# Fitting a nanobody to a DUF3253 protein

The target is a DUF3253 domain-containing protein from Actinomycetota, and its sequence here may represent just one domain. The binding site is mostly helical, spanning the N-terminus, the first helix and a second patch farther along the chain. The binder is a 125-residue nanobody.

Target sequence: MQPVDTALEVAILELLAGRARDASICPSEAARHVGGETWRALMEPARMAARRLVERGEVQITQAGRVVDPSRAKGPIRVRRSRR

Starting nanobody: QVQLQESGGGLVQAGGSLRLSCAASGGTPGILLIGWFRQAPGKEREFVAASLYSTGFTYYADSVRGRFTISRDNAKNTVYLEMNSLKPEDTAVYYCAALVLRSSSSGGPTFEDFWGQGTQVTVSS

In silico complex, binder last:
């Protein structure tokens, strides 16, 4: 796994850990956390990082408040902690 | 360009401790993350621990959480991995890696990885 992949996964988990249990974030928040003003170059890597976290069971990806299959999602997504 | 030099590897008995160092030189502005990865024989390289430069947040692989600590000394441009309660399964070559943001006047910002040469950690039972 490459350093950029690690950075974005870490960022997603840290941002969620700092939020209410049921809160969600946009991948752009992770991209901005890691890349600052260059965040746009990190948007696709951030979406892929979220997908990897879904595969590991650590987060869920939602659209319009509904959990979706990451491989079929089109358009903007949100990321939240998996429910226990 | 960023150059990374690891040190501190060696042979240690199970339950023991080691501290790895990674000295960064050659253009540290632009580093977004420095972290540690490891590769055991016949296995893929795996993430161990990382420190985000922007915030100082640290993150650990589940297999090392609670046993390993990553820290950074900005004055020395050095990142450390303190490894405690070592197990035989921690045996691997440990690599320091940096993620660096690079500006391009013609193509916008890009990212580049830099890797050290690796240092061997062997944990005997």
């Amino acid at each position: 796994m490459q350093p950029v992949d690690t950075a974005l996964e870490v960022a997603i988990l840290e941002l969620l850990a700092g939020r209410a249990r049921d809160a969600s974030i946009c991948p752009s928040e992770a991209a901005r956390h890691v890349g600052g003003e260059t965040w746009r170059a990190l948007m696709e890597p951030a979406r892929m990082a979220a997908r990897r976290l879904v595969e590991r069971g650590e987060v869920q990806i939602t659209q319009a408040g509904r959990v979706v299959d990451p491989s079929r999602a089109k358009g903007p997504i949100r990321v939240r902690r998996s429910r226990r | 360009q960023v150059q990374l030099q690891e040190s501190g590897g060696g042979l240690v008995q199970a339950g023991g401790s080691l501290r790895l160092s990674c000295a960064a030189s050659g253009g540290t502005p632009g580093i977004l993350l420095i972290g540690w990865f490891r590769q055991a024989p016949g296995k893929e390289r795996e993430f161990v621990a990382a420190s985000l430069y922007s915030t100082g947040f640290t993150y650990y692989a589940d297999s090392v959480r609670g046993r390993f600590t990553i820290s950074r000394d900005n004055a020395k441009n050095t990142v450390y991995l303190e490894m405690n309660s070592l197990k035989p399964e921690d045996t691997a070559v440990y690599y320091c890696a940096a993620l660096v943001l690079r500006s391009s006047s013609s193509g916008g910002p890009t990212f580049e990885d830099f890797w050290g040469q690796g240092t061997q950690v062997t944990v005997s039972s």

Every structure and binding effect described here comes from computation, and none has been measured. Residues are numbered sequentially along each chain, without an antibody numbering scheme. All substitutions are in the nanobody, and each mutant is compared with the parent sequence, meaning the best design up to that point.

## CDR1 and CDR2 along the first helix

What does L33N do to a CDR1 leucine that rests against the target's P3, T6 and A7? The substitution is predicted to impair binding, and the mutant has no reliable docked position. A polar amide is probably a poor partner for the proline ring and methyl groups here.

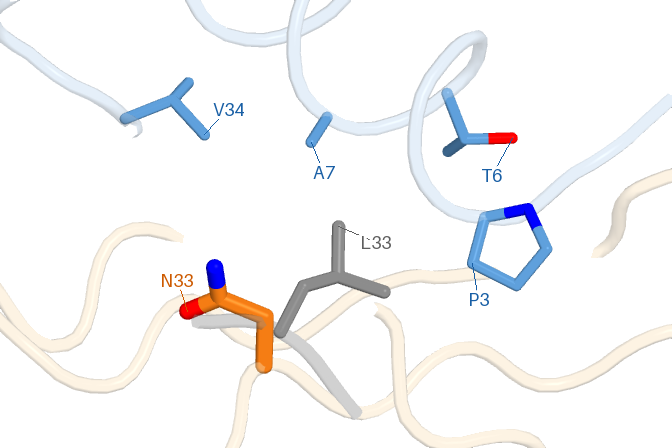
L33N beside target P3, T6, A7 and V34, overlaid on the parent's pose, with the old side chain gray, the new one orange and target residues blue. Only one of the repeated predictions is pictured each time, with dashes for its possible hydrogen bonds; a bond that most other predictions lack is treated as absent in the text.

In CDR2, F57 lies against the target's E14 and H33. How does F57R fare? Predicted affinity decreases, and the model cannot settle on a binding mode. Arginine could in principle pair with the glutamate, but a nearby positive charge does not appear to be enough.

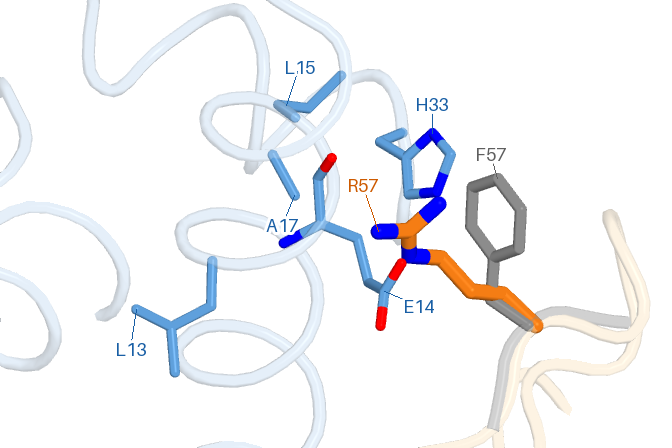
F57R overlaid on the parent's pose, near target residues including E14 and H33.

Can L33V, which keeps the side chain nonpolar, take over leucine's contacts with target P3, T6 and A7? This mutant is a poorer predicted binder, again with an uncertain placement. Valine is shorter and branches right beside the backbone, so it may fail to reach the helix.

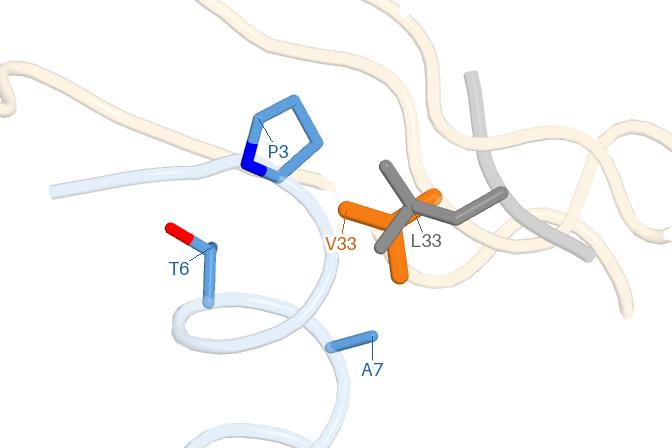
L33V with target P3, T6 and A7.

## CDR3 and the loops beside it

What happens when F57K and F111P arrive together? F57 touches the target's E14 and H33, while F111, in CDR3, covers its A41 and L42. The pair is predicted to be advantageous and enters the parent sequence.

K57 forms a salt bridge with target E14, and the nanobody's Y59 gains a hydrogen bond to the same glutamate. P111 meets target G35, framework F37 picks up M1 and Q2, and P109 loses T38. The polar contacts around E14 are a plausible explanation, but neither substitution can be credited alone.

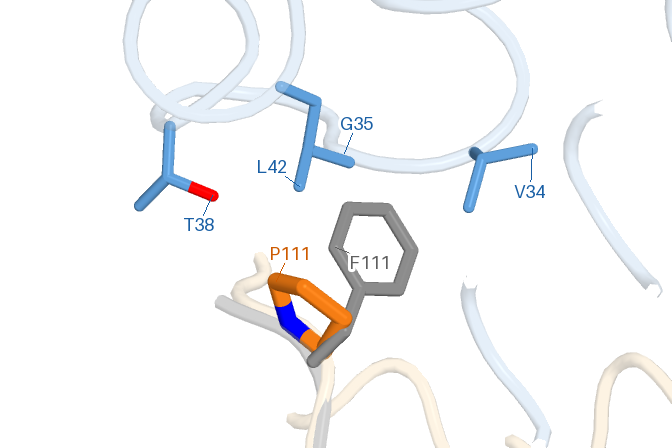
F111P near target V34, G35, T38 and L42, with the old binder overlaid on the new pose.

D113 in CDR3 sits against the target's P3. What comes of removing its charge with D113N? Predicted affinity increases, and the parent sequence takes on N113.

The nanobody shifts, with the asparagine now touching target Q2, P3 and V4 and hydrogen bonding to the V4 backbone. Framework W115 gains a hydrogen bond to Q2, and L52 and L101 meet target V34 and T38, respectively, though F37 loses Q2 and P111 loses G35. A neutral amide can both donate and accept hydrogen bonds and is cheaper to bury than a carboxylate, which probably suits this spot.

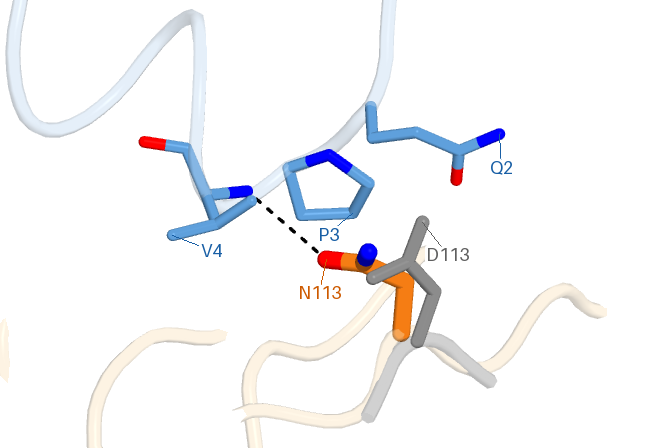
D113N beside target Q2, P3 and V4, with the old binder overlaid on the new pose.

In this pose, the nanobody's L33 touches only target A7. How does the larger side chain of L33F fit? It is predicted to improve binding and is carried forward. The ring reaches both T6 and A7, although framework F37 loses contact with P3. A broad, flat, nonpolar face likely covers these small helix residues better than leucine does.

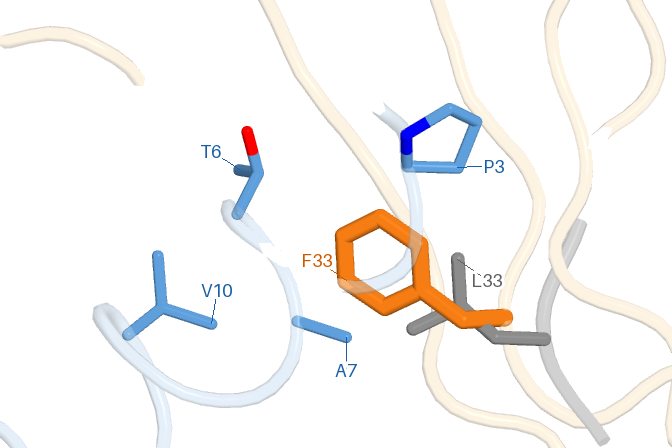
L33F facing target P3, T6, A7 and V10.

What about F33Y with L101Y, placing tyrosines where F33 meets target T6 and A7 and where CDR3's L101 meets T38? The combination is predicted to be very damaging, and no dependable complex emerges. A buried hydroxyl at 33 or excess bulk at 101 could be responsible, but this mutant cannot separate them.

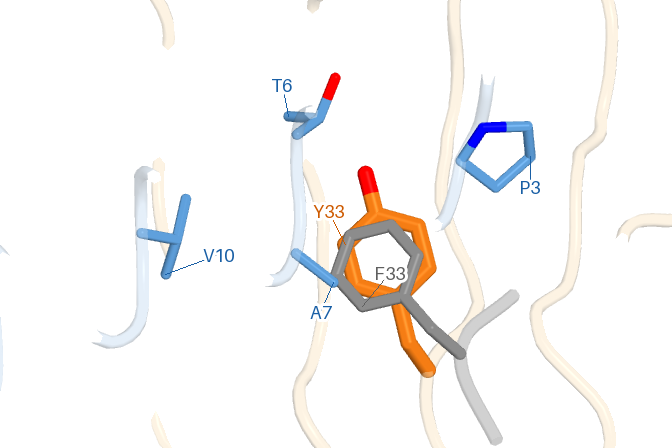
F33Y with target P3, T6, A7 and V10.

P111 now lies on the target's L42, and N113 holds its Q2–V4 stretch. How do P111M and N113V change things? Predicted affinity decreases sharply, leaving the binding geometry unclear. Valine's side chain cannot hydrogen bond, and methionine lifts proline's restraint on the loop, so either might contribute.

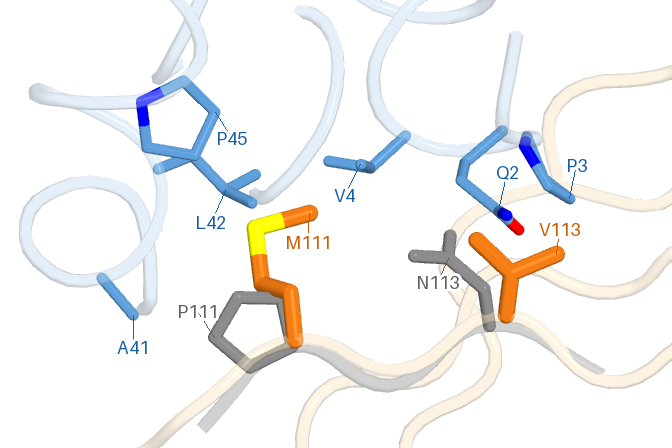
N113V and P111M overlaid on the parent's pose, near target Q2, P3, V4, A41, L42 and P45.

## Side-chain shape along the helical face

Does F33I work in place of the ring that covers target T6 and A7? The mutant is a far poorer predicted binder. Isoleucine retains only A7. The nanobody also loses the K57 salt bridge, the hydrogen bond from S54 to the target's H33 backbone and N113's packing against V4, and new contacts with target P3, A41 and L42 do not compensate. Like valine, isoleucine branches next to the backbone, a shape that may seat CDR1 badly and disturb the wider interface.

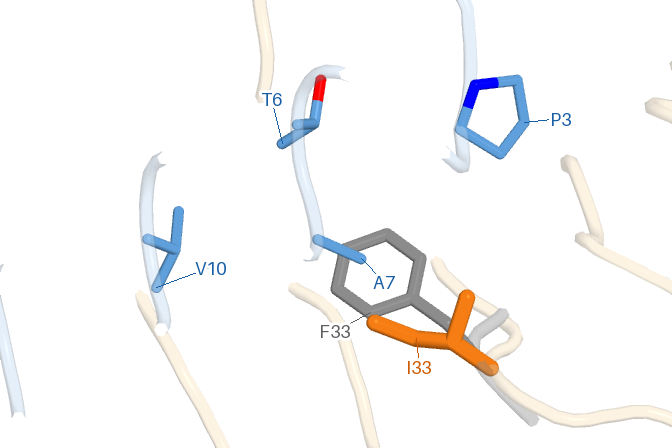
F33I alongside target P3, T6, A7 and V10.

Y59 in CDR2 leans on the target's V10 and E14 and hydrogen bonds to its E14 and H33. What is the effect of Y59W? It is predicted to impair binding. Tryptophan keeps the packing but loses the hydrogen bonds, suggesting that tyrosine's hydroxyl matters more than extra ring area.

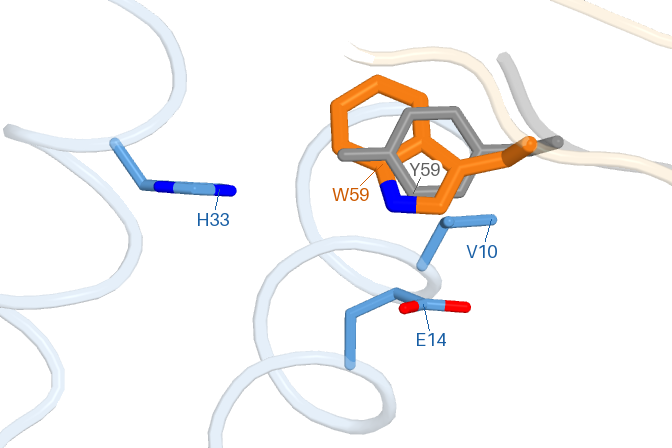
Y59W with target V10, E14 and H33.

Also in CDR2, L52 contacts the target's H33 and V34. Does the change in branching from L52I matter? The substitution is predicted to be tolerated, with essentially no change, and the parent sequence keeps leucine. Isoleucine holds V34 while letting go of H33, so nonpolar contact with the valine may be what counts.

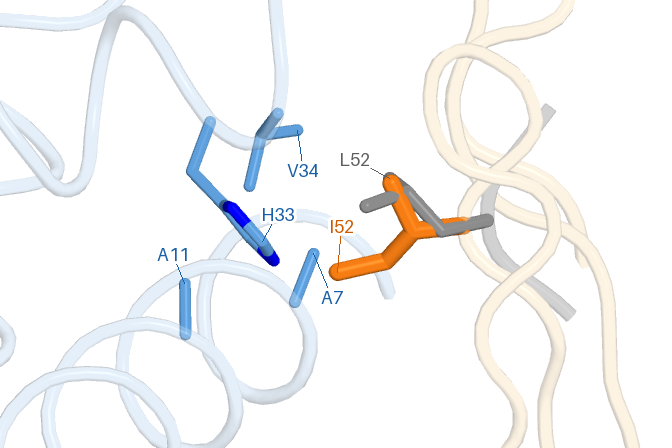
L52I among target A7, A11, H33 and V34.

## CDR3, from the N-terminus to the second patch

A98, near the base of CDR3, only grazes the target's P3. What does the much bigger residue of A98Y bring? Predicted affinity decreases. Tyrosine makes no more contact with P3 than alanine does. Elsewhere, framework F47 gains target V10 and K57 loses its salt bridge. That loss may matter, but the local contacts do not explain why it happens.

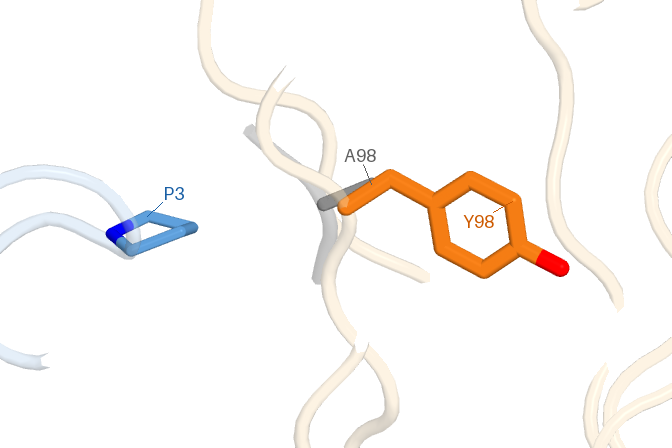
A98Y near target P3.

N113 packs along target Q2, P3 and V4 and bonds to the V4 backbone. With the parent sequence having changed since aspartate was last here, what does N113D do? It is predicted to be severely damaging, and the nanobody no longer docks convincingly. Because the two side chains are nearly the same shape, the likely cause is the added charge or the missing hydrogen bond donor.

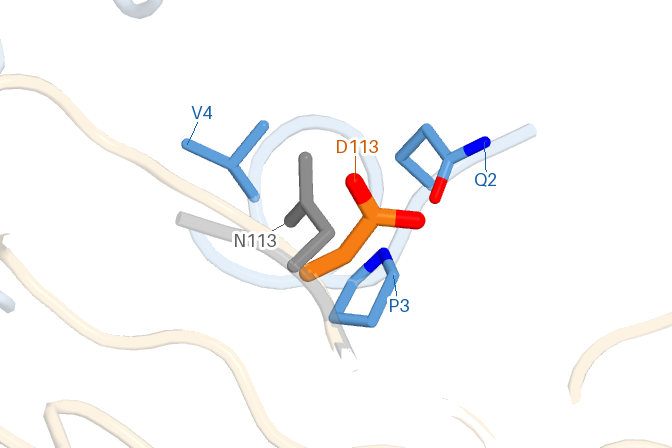
N113D overlaid on the parent's pose, beside target Q2, P3 and V4.

How does L101I affect the CDR3 leucine that touches target T38? The mutant is a better predicted binder and becomes the parent sequence. Isoleucine keeps T38 and adds L42. The two residues are the same size, so the benefit probably comes from directing nonpolar surface toward the target's leucine.

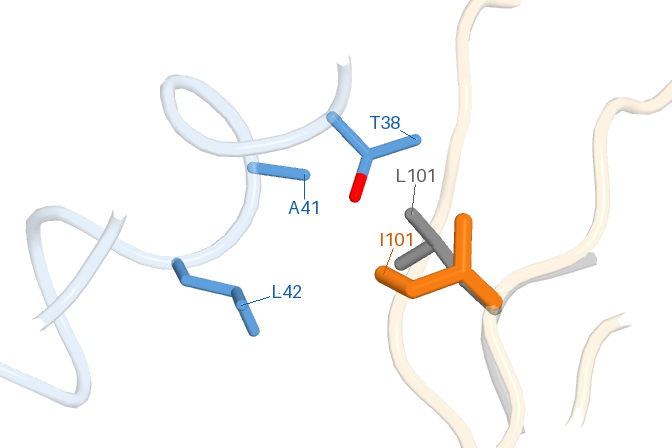
L101I with target T38, A41 and L42.

F33 covers target T6 and A7, whereas P109 in CDR3 merely brushes A41. What follows from F33P together with P109K? The pair is predicted to impair binding badly, with no trustworthy pose. Proline at 33 removes the aromatic face and may distort the backbone, while lysine at 109 adds charge and flexibility. Their separate effects are unknown.

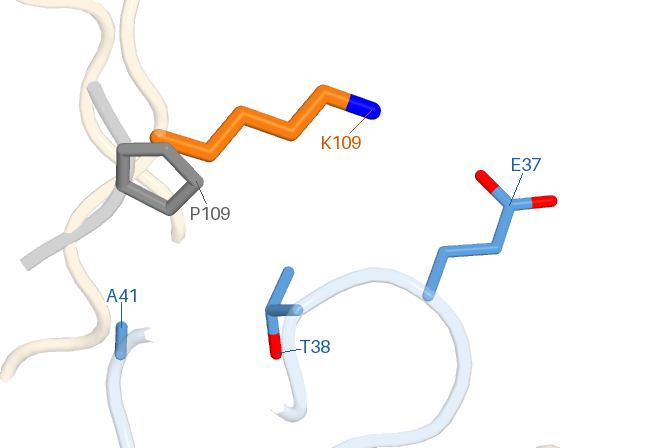
P109K near target E37, T38 and A41.

S54 in CDR2 hydrogen bonds to the target's H33 backbone, and N113 to its V4 backbone. Can S54W and N113Y put large aromatics in both places? This is a much poorer predicted binder.

The nanobody moves. W54 bonds to the target's V34 backbone and lies across V34, G35 and G36, while Y113 offers only a hydrogen bond to Q2. The nanobody's F33 trades T6 for V4 and V34, F47 loses T6, L32 loses G35, and F37 regains P3. The added bulk may push the binder out of register, though neither substitution can be singled out.

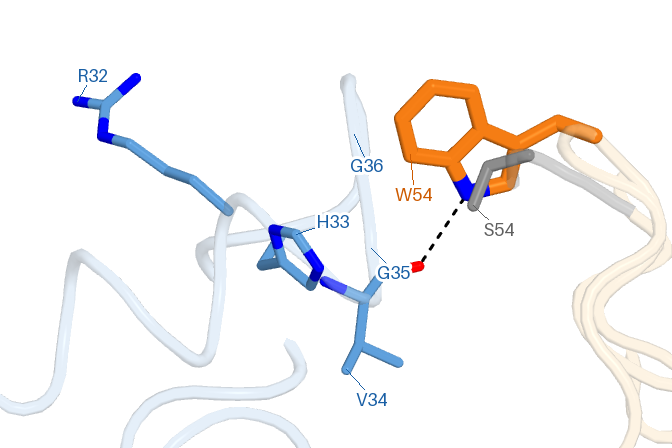
S54W beside target R32 through G36, with the old binder overlaid on the new pose.

S104 in CDR3 has no lasting contact with the target. Is there any consequence to adding a charge with S104D? Predicted affinity is about the same, so serine stays. Aspartate makes no persistent contact either, and presumably faces solvent.

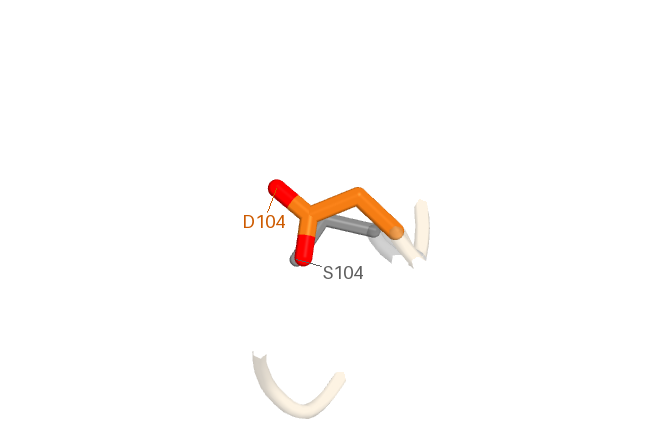
S104D, with no target residue close enough to be drawn.

What do P109F and N113P do, replacing a proline that skims target A41 and the asparagine that grips Q2–V4? Together they are predicted to be highly damaging, and the binding mode becomes uncertain. Proline cannot supply asparagine's amide, which fits the other results at 113, but the new ring at 109 could also be at fault.

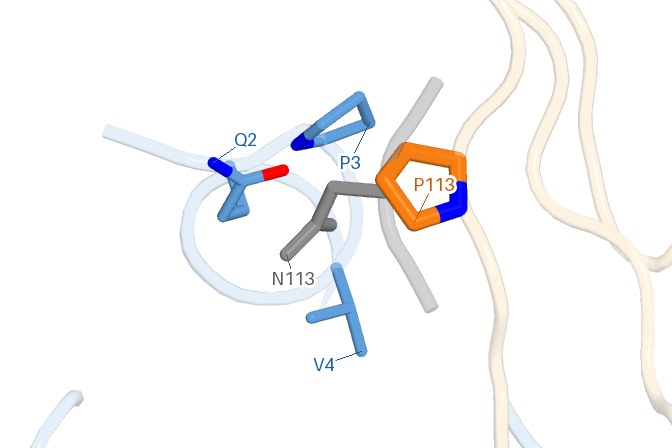
N113P with target Q2, P3 and V4.

## What this target wants from a binder

The best design carries L33F, F57K, L101I, F111P and D113N. It is a far better predicted binder than the starting nanobody, and its interface is modelled with confidence.

Final nanobody: QVQLQESGGGLVQAGGSLRLSCAASGGTPGILFIGWFRQAPGKEREFVAASLYSTGKTYYADSVRGRFTISRDNAKNTVYLEMNSLKPEDTAVYYCAALVIRSSSSGGPTPENFWGQGTQVTVSS

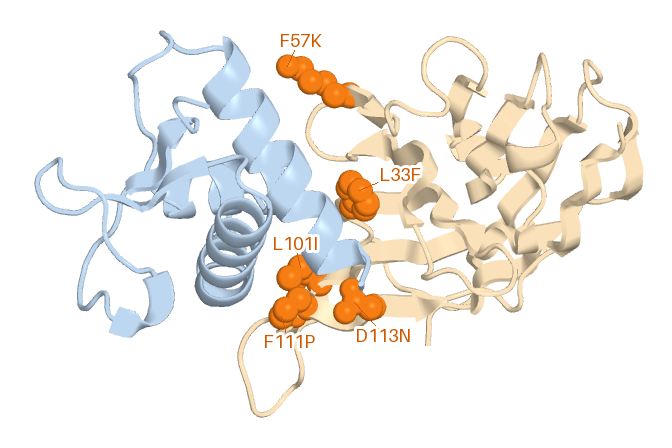
The final complex, with the target pale blue, the binder pale orange and the side chains that differ from the start shown as orange spheres.

At the target's N-terminus, the predictions favor a neutral, hydrogen-bonding amide at binder position 113. N113 bonds to the V4 backbone, while the binder's A97, L99 and W115 surround P3 and W115 also bonds to Q2. Aspartate at 113 is disfavored, as is every double mutant that removes the asparagine.

Along the first helix, they favor phenylalanine at binder position 33 over the target's T6 and A7, with framework F37 and F47 also against T6. Target E14 is met by polar partners: tyrosine at 59 with its hydroxyl, and lysine at 57, although the lysine's benefit is seen only together with P111.

At the second patch, the predictions favor isoleucine at binder position 101, spanning target T38 and L42, with P111 also on L42. Either leucine or isoleucine at 52 serves target V34, and the small S54 bonds to the target's H33 backbone. Position 104 lies off the interface and accepts serine or aspartate.

The predictions argue against asparagine, valine or isoleucine at binder position 33, arginine at 57, tryptophan at 59 and tyrosine at 98. Overall, they favor closely fitted nonpolar side chains on the helices, flanked by well-placed polar contacts at the target's N-terminus and E14.